Nanobody edits against a stress-response A/B barrel protein

The site on this stress-response A/B barrel domain-containing protein from Microbotryomycetes posed a problem of mixed chemistry. Acidic and basic side chains lay among nonpolar ones along a helical stretch, next to hydrophobic residues from a loop and nearby strands. A binder had to cover the nonpolar surface while accommodating charges of both signs.

Target sequence: MSTITHFVAFRYKATTSDAEQHLVGSSFLALQDQCEHPQRGGKYLTVTGGRNNSPEGFAKGFEHAWVVTFASEEDRAYYLDHDPAHLKFKELAGQHIEDLFVFDFEQGVF

Starting nanobody (VHH): DVQLVESGGGVVQPGGSLRLSCVASGYSFSRQTFGWYRQAPGKEREKVAHIYGDTGTEYADSAKGRFTISRDESKNTVYLQMNSLRPEDTAAYYCRAFYWDGLRFYWGQGTLVTVSS

All structures and binding outcomes here were predicted by computer, and none was measured. Numbering is sequential along each chain and follows no antibody scheme.

In the starting model, CDR1 of the binder supplied R31, which formed a salt bridge with target D81, and T33, which lay against target L87 and hydrogen-bonded to E91. In CDR2, Y52 covered target P84, L87 and K88, and E58 paired with that lysine. In CDR3, R96 paired with target E91, F98 rested on target K90, E91 and G94, and W100 reached target F10, K90, A93, I97 and L100. Binder L103 and F105 met target I97 and Q95, respectively. Each round applied edits to the template, meaning the best binder design up to that point.

1. E58G+R96V ranked far lower than the starting design. Binder E58 and R96 had formed salt bridges with target K88 and E91, opposite charges about one helical turn apart. Neither glycine nor valine could replace such a pairing, and the variant could not be placed reliably on the target. Lost charge complementarity was a likely cause, although the two edits were not separated.

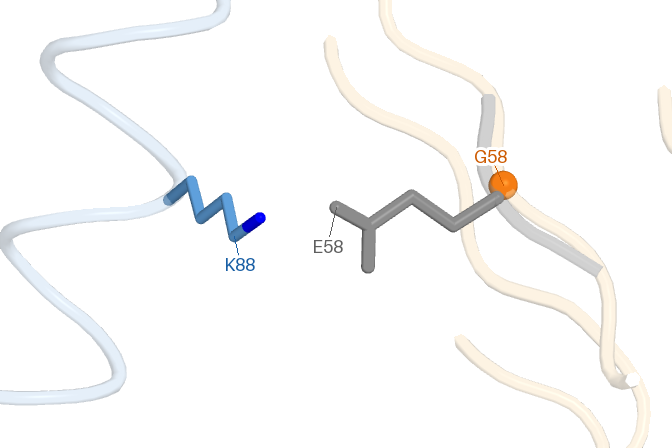
E58G near target K88, with the variant laid onto the template's pose and the old side chain in gray, the new residue in orange and the target in blue. Dashes in these pictures mark polar contacts in a single prediction; the description keeps to bonds found in a majority of the models.

2. S30K+Y52L was predicted to bind worse. Binder position 30 only grazed target D81 with either side chain. Leucine at 52 still met target P84 and K88 but no longer reached L87, suggesting that it covered the helix less fully than the aromatic ring had. A hydrogen bond appeared between binder D54 and target H82, yet the starting design remained the template.

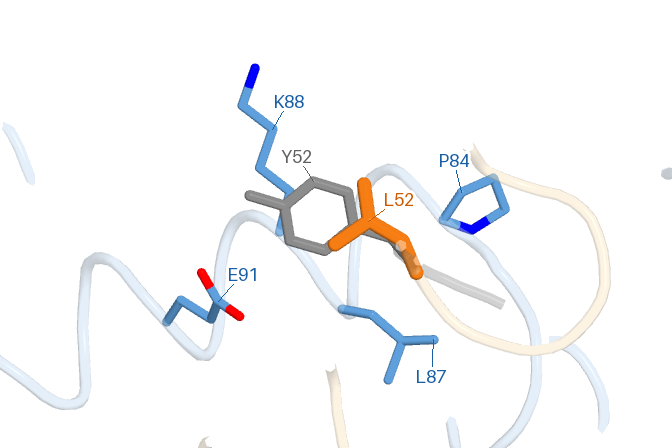
Y52L with target P84, L87, K88 and E91.

3. With R31K+W100S, the nanobody was expected to be a much weaker binder. No dependable pose emerged. Lysine kept the positive charge that R31 had presented to target D81, whereas serine removed the large indole that had spanned target F10, K90, A93, I97 and L100. Uncovering this mostly hydrophobic patch was the more plausible source of the loss.

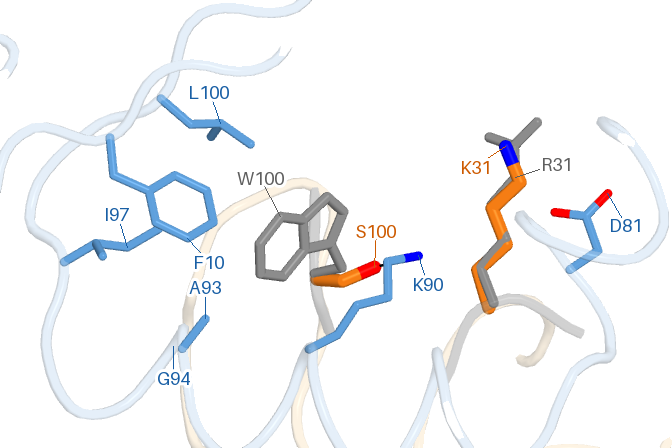
R31K+W100S with target F10, D81, K90, A93, I97 and L100.

4. S28P+D54E ranked higher and became the template. Binder D54 had made no lasting contact, but glutamate, longer by one methylene, hydrogen-bonded to target H82. The extra reach may have brought the carboxylate within easier range of the histidine. Position 28 had no stable contact before or after, though proline could have contributed by stiffening CDR1.

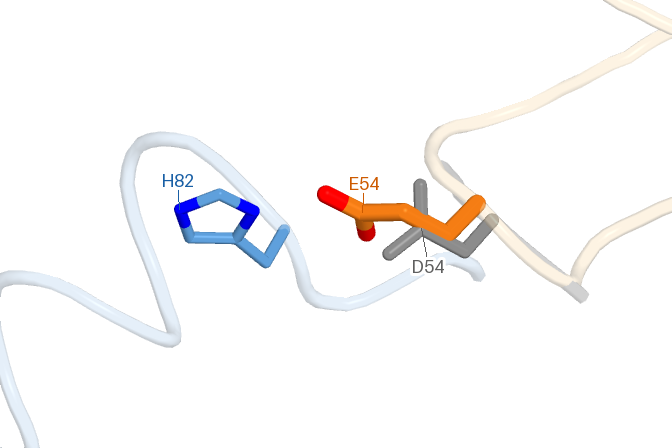
D54E beside target H82.

5. T33S+F34P+Y52F was predicted to bind far more weakly than the new template. Serine at 33 lost the hydrogen bond to target E91 and only brushed that residue and L87. Phenylalanine at 52 stayed on target P84, L87 and K88 but lacked the contact with E91 that tyrosine made in this template. Proline at 34 gave up a marginal contact with the same glutamate and, having no backbone NH, may have distorted the local fold. Binder F98 also slipped off target K90, while E54 settled against target H82. No single edit could be blamed.

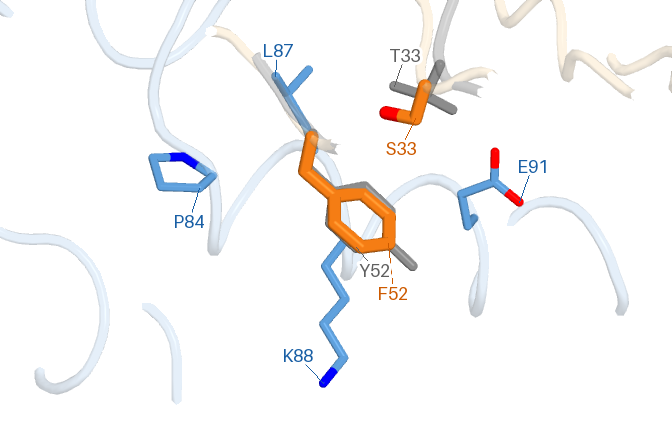
T33S+Y52F with target P84, L87, K88 and E91.

6. R31K+R104S was predicted to bind better, and both edits were carried forward. In the template, binder R31 only skimmed target D81, and lysine made no persistent contact. Neither residue at 104 engaged the target, so the contacts did not explain the gain. The tolerance of K31 did, however, point to W100S as the damaging edit in round 3.

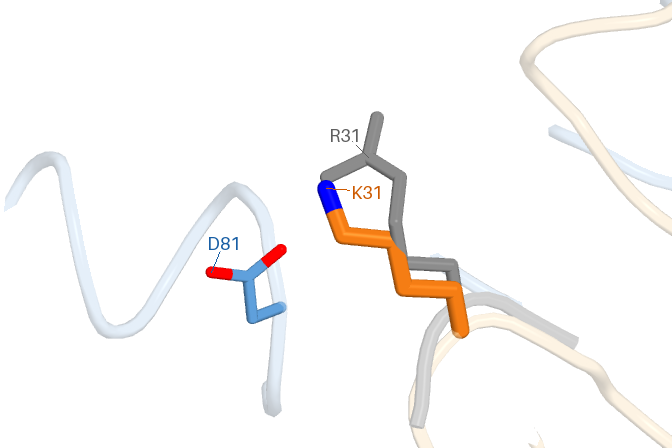
R31K near target D81.

7. G56D+F98T ranked far lower. Binder G56 had sat at the edge of target P84, and F98 had lain across target K90, E91 and G94. The variant had no trustworthy pose, which left two possible explanations. Threonine may have been too small to cover the surface left open by the target's glycine, and aspartate may have forced charge and bulk against its proline.

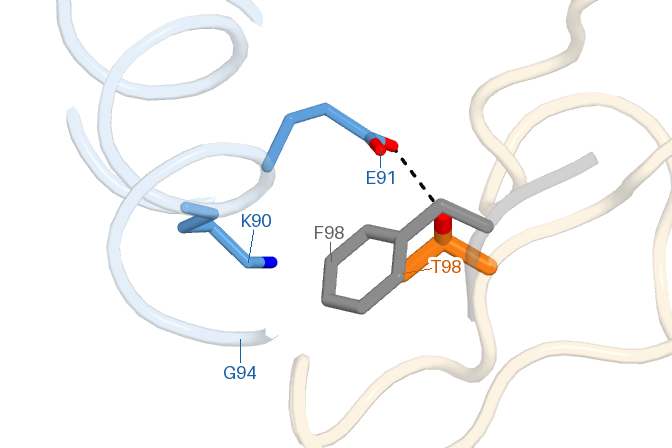
F98T with target K90, E91 and G94.

8. For Y52D+F98L, predicted binding was much worse. The edits removed the rings that had covered target P84, L87, K88 and E91 from CDR2 and target K90, E91 and G94 from CDR3, and the binding geometry became uncertain. Aspartate was probably ill suited to nonpolar surface beside an acidic residue. Leucine preserved the hydrophobic character of F98 but not its flat face.

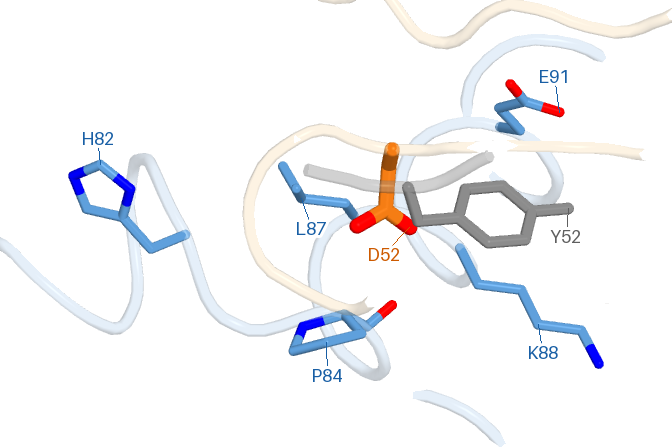
Y52D, with the variant superimposed on the template's pose, among target H82, P84, L87, K88 and E91.

9. F34D+G56V was expected to give a weaker binder. Valine made fuller contact with target P84 than glycine had, and binder T33 gained packing against target E91, but the hydrogen bond from E54 to target H82 disappeared. Position 34 stayed at the fringe of target E91, now with a like charge. The lost bond, or strain from replacing a hydrophobic residue with aspartate, may have outweighed the added packing.

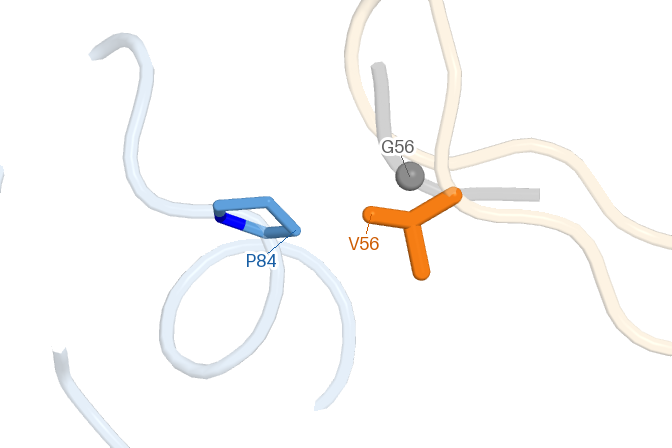
G56V next to target P84.

10. E54I+F98Y+F105V was predicted to bind far more weakly. Isoleucine could not hydrogen-bond to target H82. Tyrosine at 98 kept its contact with target E91 but lost K90 and G94, and valine at 105 no longer reached target E91, G94 or Q95. Contacts thus thinned at both ends of the helical stretch, which probably accounted for the size of the drop.

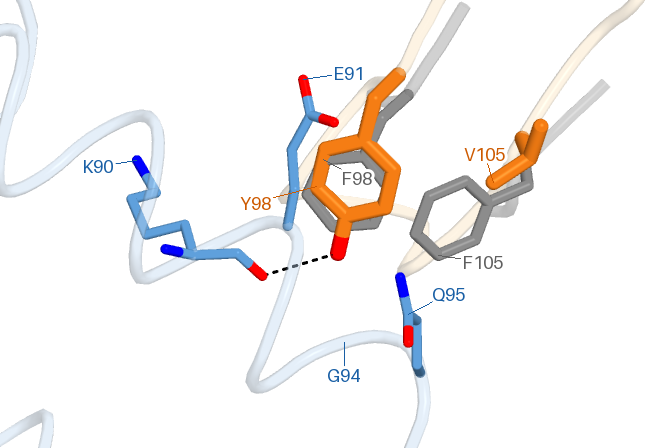
F98Y+F105V with target K90, E91, G94 and Q95.

11. The P28T+E54S+S104R variant ranked much lower than the template. Serine at 54, short and uncharged, lost the hydrogen bond to target H82, and new packing of binder T33 on target E91 did not compensate. This agreed with rounds 4, 9 and 10 in favoring the bond to histidine. Positions 28 and 104 made no stable contacts, but their edits removed residues acquired in earlier gains and may also have mattered.

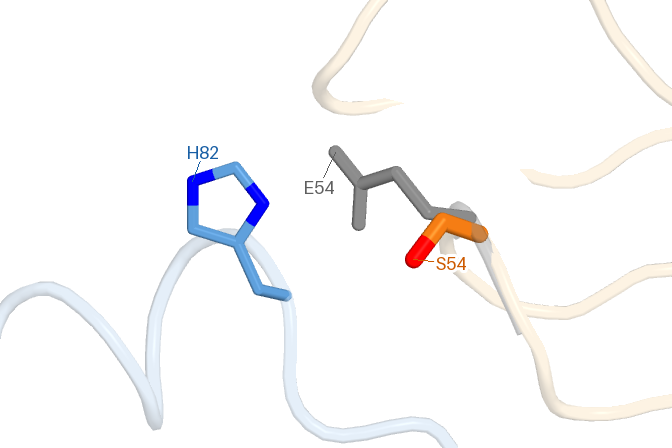
E54S beside target H82.

12. Q32L+D101R+G102A was predicted to bind more tightly and became the template. None of these positions contacted the target consistently, before or after. The visible change lay elsewhere, in a new salt bridge from binder K31 to target D81. An indirect effect on loop shape or overall charge was plausible, but it could not be assigned to one edit.

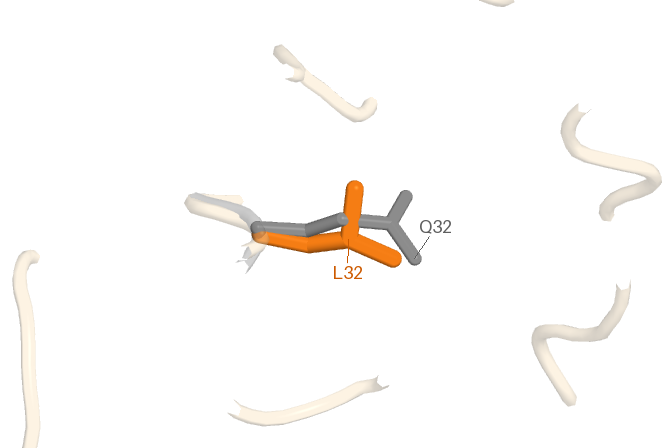
Q32L, with no target residue near enough to be drawn.

13. T55L+E58R ranked far lower. Binder T55 had lightly touched target P84, and E58 had formed a salt bridge with target K88. The variant found no convincing pose. Arginine would have set a positive charge against that lysine, making repulsion the likeliest explanation, although the bulkier leucine could also have crowded the helix.

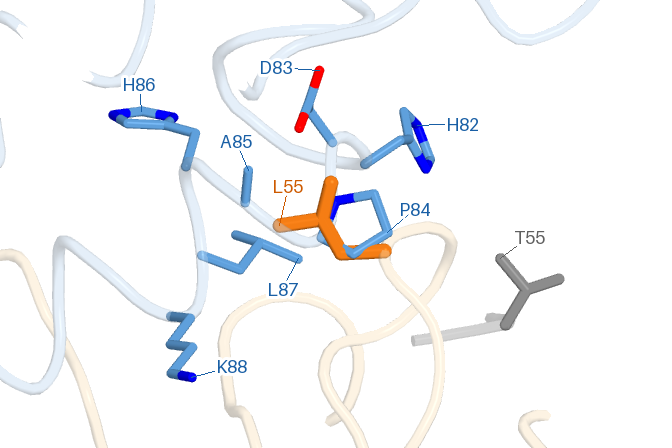
T55L, with the variant laid onto the template's pose, alongside target residues H82 through K88.

14. T33N+F34Y was predicted to bind worse. Asparagine retained threonine's contact with target L87 and its hydrogen bond to E91, and it added packing on E91 and a hydrogen bond to the L87 backbone. Tyrosine at 34 lost only a glancing contact with target E91. The contacts did not explain the decline, which showed that a richer set of interactions need not rank higher.

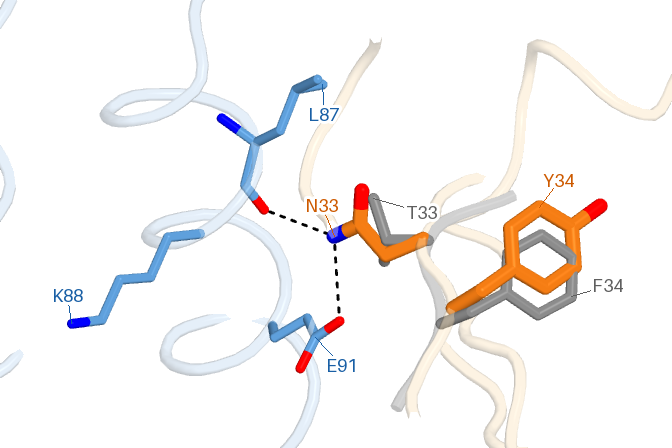
T33N+F34Y with target L87, K88 and E91.

15. After T33K+F105A, the design was expected to be a far weaker binder. Its placement on the target was unresolved. Lysine could in principle have paired with target E91, but it was probably too long for the space threonine occupied against L87, close to the target's own K88 and K90. Alanine at 105 also removed the ring that had rested on target E91 and Q95.

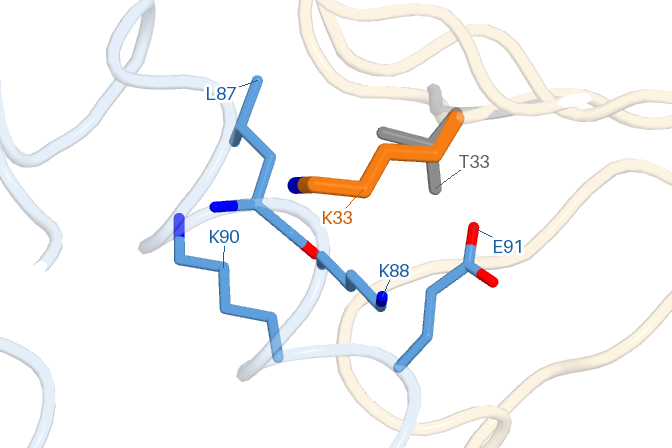
T33K, with the variant superimposed on the template's pose, near target L87, K88, K90 and E91.

16. Y52F+W100F+F105Y ranked far lower, although every edit kept an aromatic ring. Phenylalanine at 52 met the same target residues as tyrosine. At 100, the smaller ring held target K90, I97 and L100 but lost F10 and A93, and binder L103 lost its contact with target L100. Tyrosine at 105 stayed on target Q95 and traded packing on E91 for a hydrogen bond to its backbone. Incomplete filling of the hydrophobic patch was a reasonable inference, consistent with round 3.

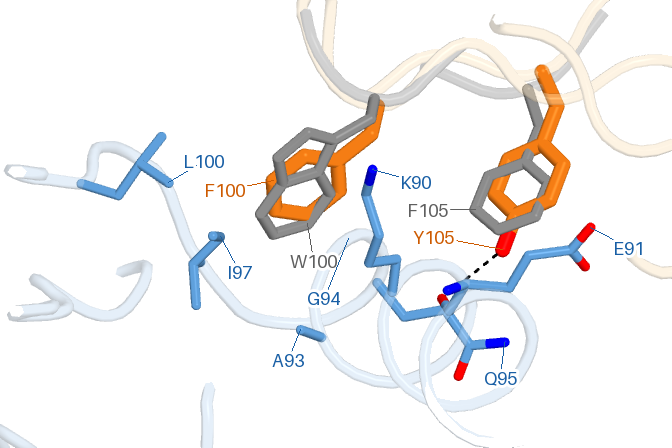
W100F+F105Y with target K90, E91, A93, Q95, I97 and L100.

17. K31R+E58W was predicted to bind much more weakly. Neither new side chain held a stable contact, so the salt bridges to target D81 and K88 were both lost. Arginine at 31 had been present in earlier templates, which cast more suspicion on the removal of E58, as in rounds 1 and 13.

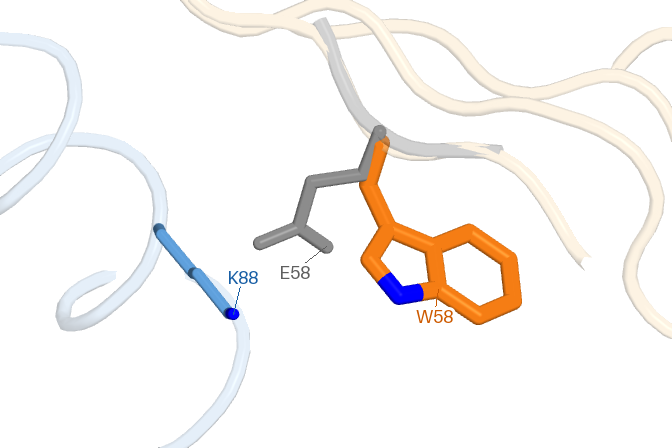
E58W near target K88.

The best design was the template from round 12, which ranked far higher than the start and had a confidently modelled interface. It carried S28P+R31K+Q32L+D54E+D101R+G102A+R104S.

Final sequence: DVQLVESGGGVVQPGGSLRLSCVASGYPFSKLTFGWYRQAPGKEREKVAHIYGETGTEYADSAKGRFTISRDESKNTVYLQMNSLRPEDTAAYYCRAFYWRALSFYWGQGTLVTVSS

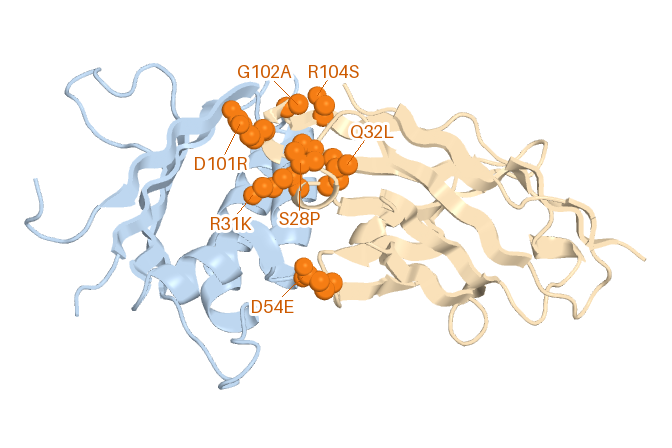
The final complex, with the target in pale blue, the binder in pale orange and the side chains that differ from the start as orange spheres.

The predictions favored a binder with broad aromatic side chains flanked by matched charges. The aromatic set comprised W100, assisted by L103, on the patch around target F10, I97 and L100; Y52 over target P84, L87, K88 and E91; and F98 and F105 along the helix from target K90 to Q95. The preferred polar partners were E58 for target K88, R96 and a compact T33 for target E91, E54 for target H82, and K31 for target D81. Because edits always came in groups, these preferences remained inferences.

Variants ranked lower when they shrank those aromatic side chains, removed or reversed the charge at 58, replaced E54, or altered T33 or F34. Even a set of swaps among aromatic residues fared poorly. The predicted gains came from leaving the central contacts intact while extending an acidic side chain toward target H82 and changing loop positions at or beyond the rim of the interface.